The target is the bacterial protein DnrO.

Target sequence: MNIQRTLLTVALLTTVAIGAPASAAPASGTPATDSHQHAAATPTKLMLDHGKKWATDEPLRRNMGEIRTALVAKATAIHHATLTADDYKALGSLVEAHVANIVTECKLDPAADENLHLIVAELSSGADAMQGKSKTTPAAGAAQTVGAVNQYGRYFQHPGWKPID

Starting binder: DDDEDERRQEFFQKLKELRKLLRELKKNKNGKDPEKLKKLKKKIKKVFKQLKKLVDENMDEEEKKILKKLLSVFDKIAKTILDDDDDDDD

The predicted pose of the binder on its target:
Amino acid sequence: MNIQRTLLTVALLTTVAIGAPASAAPASGTPATDSHQHAAATPTKLMLDHGKKWATDEPLRRNMGEIRTALVAKATAIHHATLTADDYKALGSLVEAHVANIVTECKLDPAADENLHLIVAELSSGADAMQGKSKTTPAAGAAQTVGAVNQYGRYFQHPGWKPID
Amino acid sequence: DDDEDERRQEFFQKLKELRKLLRELKKNKNGKDPEKLKKLKKKIKKVFKQLKKLVDENMDEEEKKILKKLLSVFDKIAKTILDDDDDDDD
């Protein structure tokens, strides 16, 4: 008796997503840059709440909004990897402070909270790299942080949210 | 397989407990009850030990990296909460 528990990646049409239903686009979110090592090997994955984004509270929305604003202000320099070491450190420190606020102030339902922790881990890894505390370069850390912010928008309800290009 | 799913679920349940303790720590760090603060620190340390054990046991190496990173995030937050009021070690 071979009962396979297939993890359902549910890309339901019930999400009022700006983009196309990603179920047909396997490499849409994180391009093949990481496909050679990481994307498919992460057993802990973000999930939607029965096809819908997770509800958020005010502390989460505030802090993620602040992180997004800081990243957008530097978006061109992040894209071209032209920030100075001091700029990377300042941005990393800012992200780190907002992550701490999220962890200590947010009160989400348990399932949403589990998914939020994955975003927190990615944000913190990016912040560490930007601060020179990791083998990952500061430029790669900034890109990782942008990716984590964009993942937040895909899985969590945040009115008016736009991904960072 | 099934053991990995159960251990992952247990890890996130324990992490939720840690998060509640950190919220309580932040609320009480400047309080007038040093015994409550001492109990909180002890509970937090115990939960960290339990989480480290869950990560070290029977987890895939890629999962381990993610979960260890998450623990380091929470450890840093706990230390920051305690050190913000303890800048003066004369």
């Amino acid at each position: 008796m071979n009962i396979q528990r297939t993890l359902l990646t549910v890309a339901l049409l019930t999400t009022v997503a700006i983009g196309a239903p990603a179920s047909a686009a396997p490499a849409s979110g994180t391009p093949a840059t990481d496909s050679h090592q990481h994307a498919a090997a992460t057993p802990t994955k973000l999930m939607l709440d029965h096809g819908k984004k997770w509800a958020t509270d005010e502390p989460l929305r505030r802090n993620m909004g602040e992180i997004r604003t800081a990243l957008v202000a530097k978006a061109t320099a992040i894209h071209h990897a032209t920030l100075t070491a001091d700029d990377y450190k300042a941005l990393g420190s800012l992200v780190e402070a907002h992550v701490a606020n999220i962890v200590t102030e947010c009160k989400l339902d348990p399932a949403a909270d589990e998914n939020l922790h994955l975003i927190v881990a990615e944000l913190s890894s990016g912040a560490d790299a930007m601060q020179g505390k990791s083998k990952t370069t500061p430029a790669a850390g900034a890109a990782q942080t942008v990716g984590a912010v964009n993942q937040y928008g895909r899985y969590f309800q945040h009115p008016g949210w736009k991904p960072i290009d | 397989d099934d053991d990995e799913d159960e251990r992952r679920q247990e890890f996130f349940q324990k992490l939720k407990e840690l998060r509640k303790l950190l919220r309580e720590l932040k609320k009480n760090k400047n309080g007038k009850d040093p015994e409550k603060l001492k109990k909180l620190k002890k509970k937090i340390k115990k939960v960290f030990k339990q989480l480290k054990k869950l990560v070290d046991e029977n987890m895939d190496e890629e999962e381990k990296k993610i979960l260890k990173k998450l623990l380091s995030v929470f450890d840093k937050i706990a230390k920051t909460i305690l050190d913000d009021d303890d800048d003066d070690d004369d």

All structures and binding effects described here are computed predictions, and none has been measured.

I77Y is predicted to destabilize the complex. In the binder's third helix, I77 rests against target A100 and V103. Tyrosine reaches T104 instead and the binder moves, which suggests the ring is too bulky for that small hydrophobic patch.

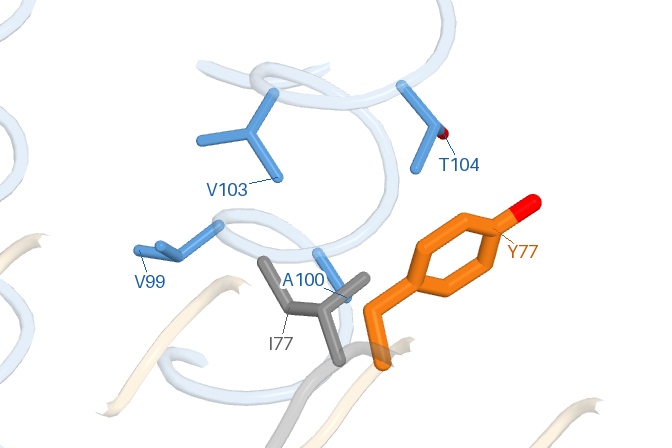
I77Y beside target V99, A100, V103 and T104, with the old side chain gray, the new one orange and target residues blue. Dashes in these pictures mark polar contacts in a single prediction; a bond that most other predictions lack is treated as absent in the text.

With L70K, predicted affinity decreases. This third-helix leucine lies against target H117 and A121. Lysine keeps H117 and pairs with target E114, but gives up A121, while binder F12 and L15 come away from H117. The salt bridge apparently cannot repay the lost packing.

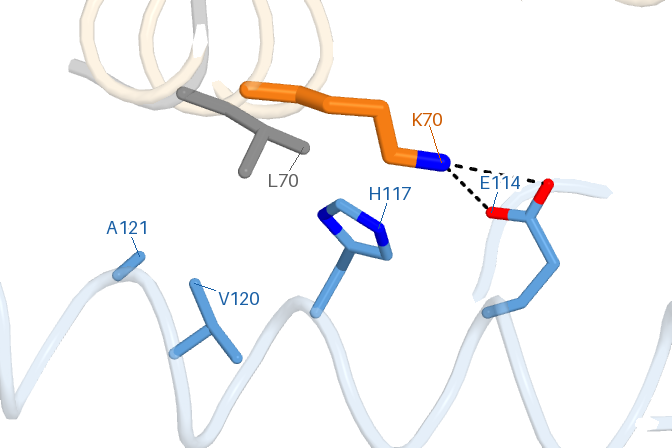
L70K with target E114, H117, V120 and A121.

The double mutant I66K+V73I is predicted to bind more weakly. Neither residue at binder position 66 holds a steady contact, and I73 meets target S124 just as valine did. Binder F12 loses target H117, but the cost cannot be assigned to either mutation.

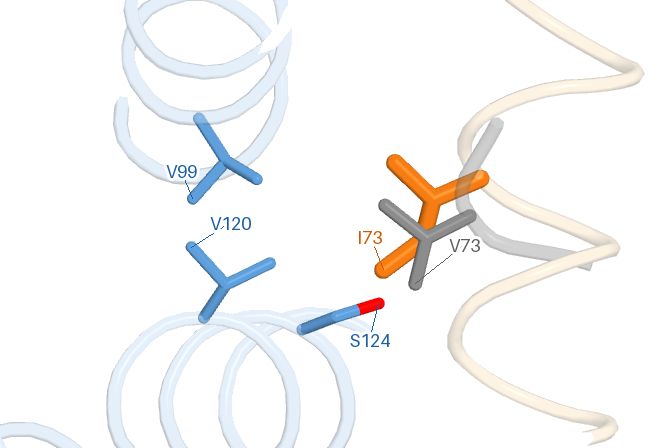
V73I with target V99, V120 and S124.

E63M is predicted to stabilize the complex and becomes the running best. In the third helix, glutamate touched target P43, whereas methionine touches T44. An uncharged, flexible side chain may suit this spot, though so small a contact change explains little.

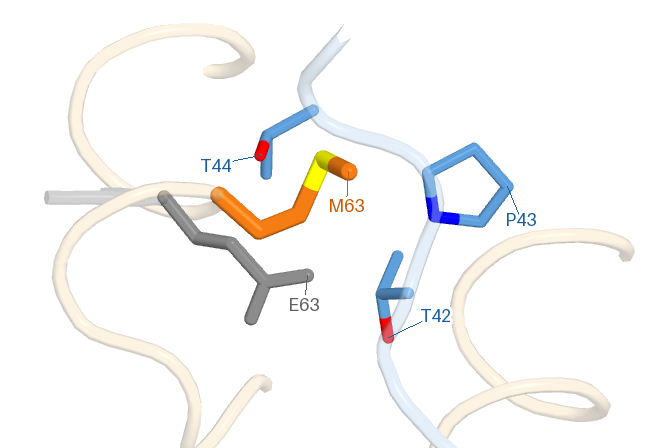
E63M with target T42, P43 and T44.

Under F12E+I77F, the modelled interface deteriorates sharply. In the first helix, F12 covered target E114 and H117. Glutamate loses H117 and brings negative charge close to target D113 and E114. F77 keeps target A100 but trades V103 for T104. Charge repulsion is a plausible cause, although both mutations may contribute.

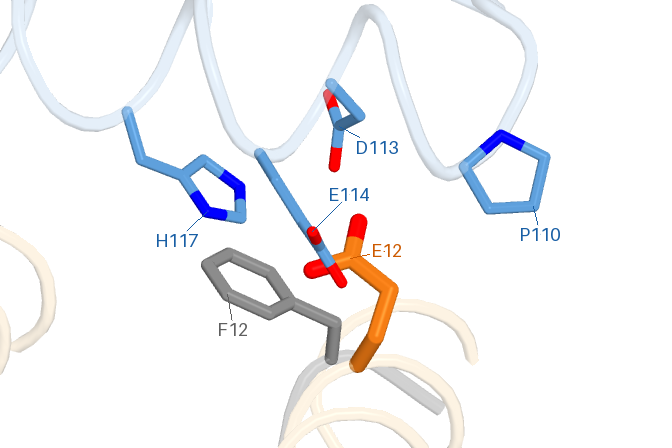
F12E with target P110, D113, E114 and H117, the old binder overlaid on the new pose.

For K76R, predicted affinity increases, so it joins E63M in the running best. Like lysine, this third-helix arginine forms salt bridges with target E96 and D128 despite the nearby positive K133. Its broader charged group may span the acids better. The binder also resettles, and its M63 leaves target T44.

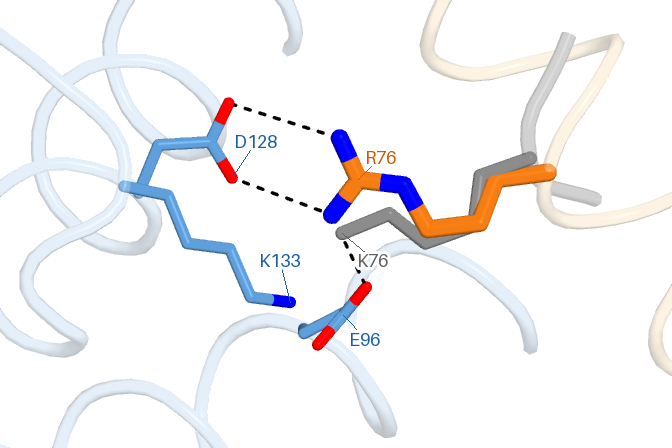
K76R with target E96, D128 and K133.

D1F+K65L is predicted to be tolerated, with no clear gain, and is not kept. Neither the binder's N-terminal residue nor position 65 in its third helix engages the target steadily, before or after.

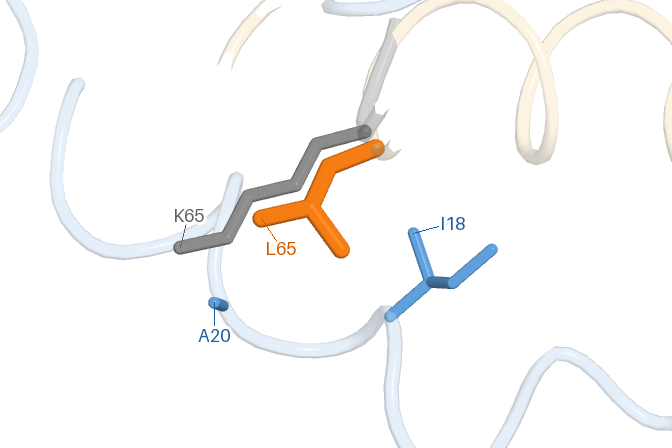
K65L with target I18 and A20, the old binder overlaid on the new pose.

I66V+L70A is predicted to be severely damaging. Binder L70 sat against target H117, V120 and A121, whereas alanine only grazes A121. Position 66 had just light contact with target L118 and A121, and valine retains L118. The missing leucine bulk is the likelier cause, though it is not tested alone.

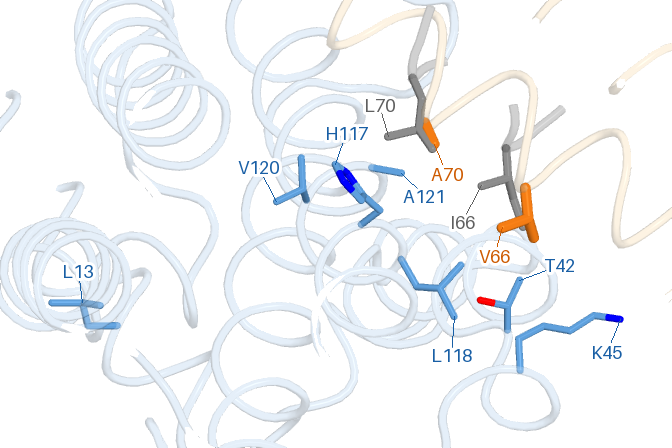
I66V+L70A with target residues including H117, L118, V120 and A121.

F12I lowers predicted affinity. Isoleucine still meets target E114 but no longer reaches H117, and binder R19 and F74 also lose their packing against that histidine. Hydrophobicity alone seems insufficient here, and the flat ring may help seat the neighbouring side chains.

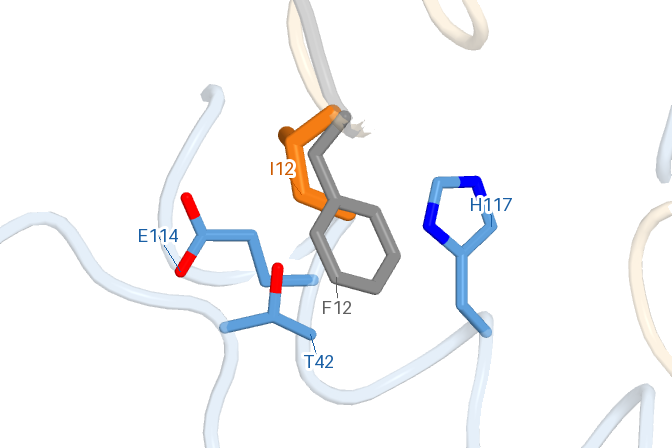
F12I with target T42, E114 and H117, the old binder overlaid on the new pose.

With K16R+F74Y, the modelled interface improves, and both mutations enter the running best. In the first helix, R16 lies against target P110, which lysine only brushed. In the third, Y74 keeps phenylalanine's contacts with target V103 and H117 and adds a hydrogen bond to H117. Either could supply the gain, which comes despite binder R19 losing hydrogen bonds to the target backbone.

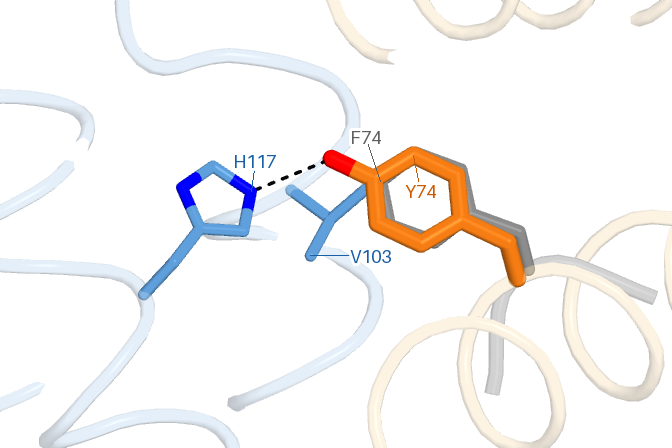
F74Y with target V103 and H117.

The L70Y mutant is predicted to bind more weakly. Tyrosine holds on to target H117 and A121 but loses V120, and binder I66 slips off target L118. More bulk does not help, probably because a rigid ring fits this surface less closely than leucine.

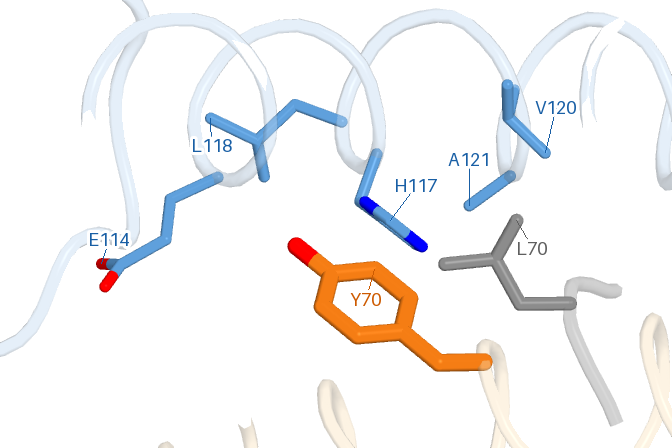
L70Y with target E114, H117, L118, V120 and A121.

L70S+Y74H is predicted to destabilize the complex greatly. Serine gives up target V120 and A121 and only skims H117. Binder H74 still touches target V103 and H117, but without the hydrogen bond. The result echoes the earlier shortening of L70, although the histidine may share the blame.

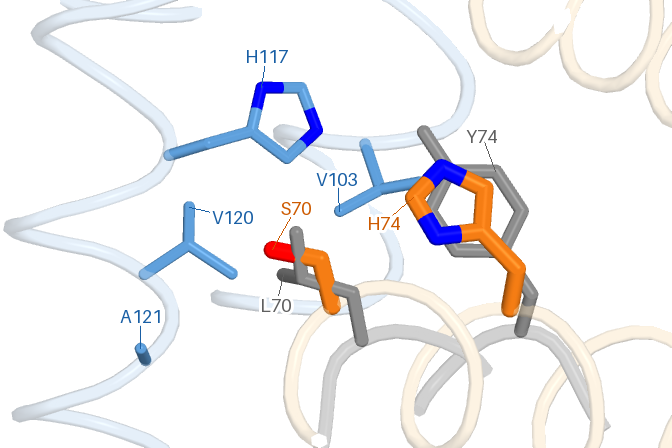
L70S+Y74H with target V103, H117, V120 and A121.

Y74L leaves predicted affinity about unchanged, and the running best keeps tyrosine. Leucine retains target V103 but loses both the packing and the hydrogen bond with H117. Binder R19 settles against H117 and bonds to the backbone of target C106, perhaps compensating. The tyrosine's hydrogen bond therefore looks dispensable.

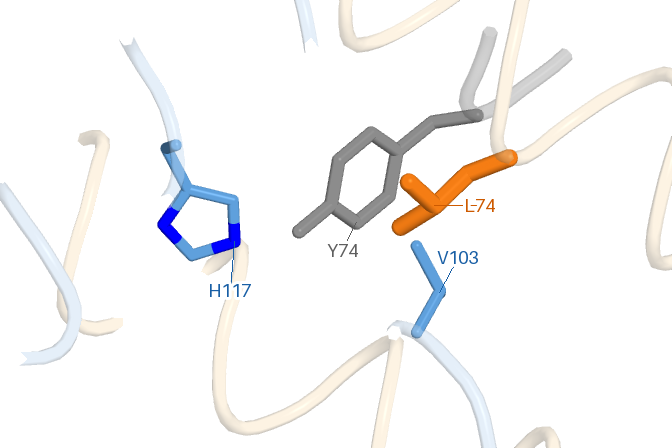
Y74L with target V103 and H117.

R8H+R16Y is predicted to be damaging. In the first helix, R8 formed a salt bridge with target E114, while histidine touches target P43 instead. Y16 loses the arginine's contact with target P110. Removing both positive charges near the acidic D113 and E114 of the target may be the problem.

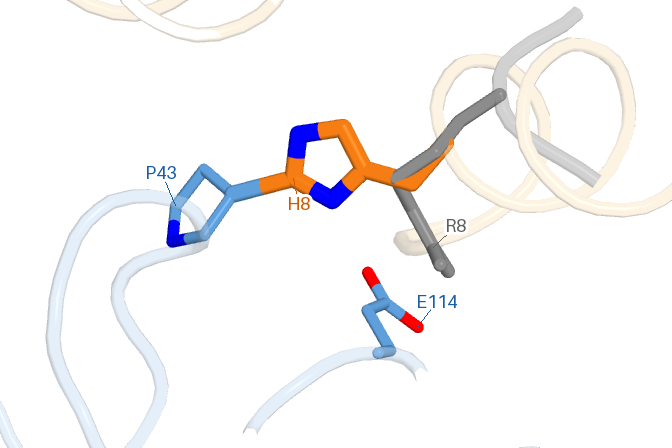
R8H with target P43 and E114.

Q9R is predicted to be tolerated but brings no clear benefit, so it is left out. This first-helix glutamine only brushed target E114, and arginine finds no steady partner. Being near an acid is apparently not enough.

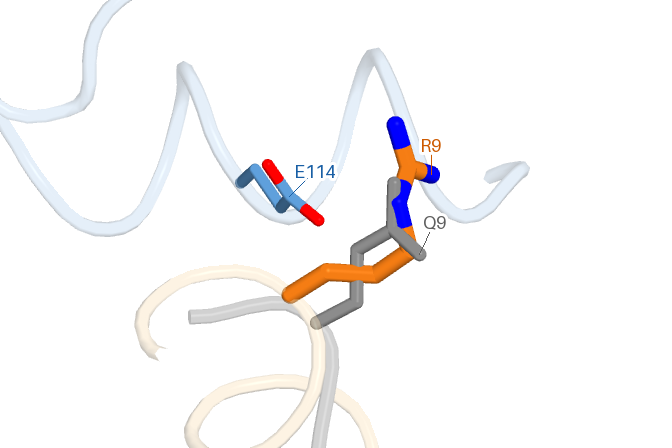
Q9R with target E114.

With R8I+Q13R, the modelled interface is about as good as before, and the running best stands. I8 gives up the salt bridge to target E114 and lightly touches T42, while binder position 13 stays free of steady contacts. Binder R16 now pairs with E114, which may explain why losing R8 is harmless here, unlike in the mutant that also lacked R16.

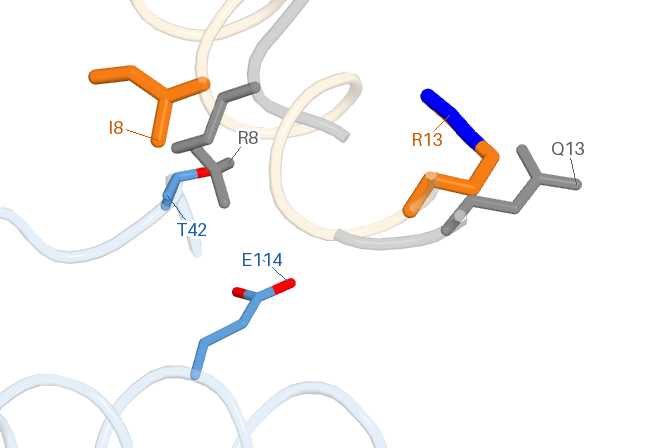
R8I+Q13R with target T42 and E114.

The overall best design carries K16R+E63M+F74Y+K76R. It is predicted to bind far more tightly than the starting binder, and its modelled interface is a confident one.

Final binder: DDDEDERRQEFFQKLRELRKLLRELKKNKNGKDPEKLKKLKKKIKKVFKQLKKLVDENMDEEMKKILKKLLSVYDRIAKTILDDDDDDDD

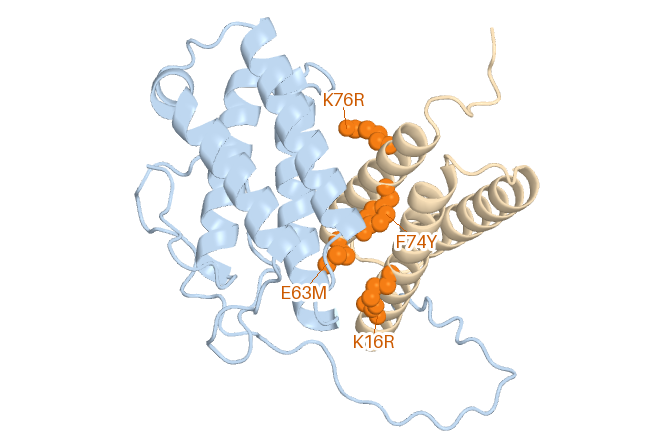
The final complex, with the target pale blue, the binder pale orange and side chains that differ from the start as orange spheres.

For this target, the predictions favor close hydrophobic packing around its H117, flanked by positive binder residues that meet its acids. At the centre, they favor leucine at binder position 70, against target H117, V120 and A121, and phenylalanine at 12, over target E114 and H117. Position 77 does best with isoleucine against target A100 and V103. Position 74 accepts tyrosine or leucine against target V103.

Around this core, they favor arginine at binder position 76, between target E96 and D128, and an arginine at 8 or 16 within reach of target E114. Binder R19 and K69, never mutated, add salt bridges to target D113 and D128 respectively. Methionine is preferred to glutamate at binder position 63, although it holds no steady contact in the final model.

The predictions argue against small, charged or aromatic replacements for binder L70, aromatic rings at 77, and losing the ring at 12, especially to an acid. Of these, the small residues at 70, phenylalanine at 77 and the acid at 12 appear only in double mutants, so their individual costs are less certain.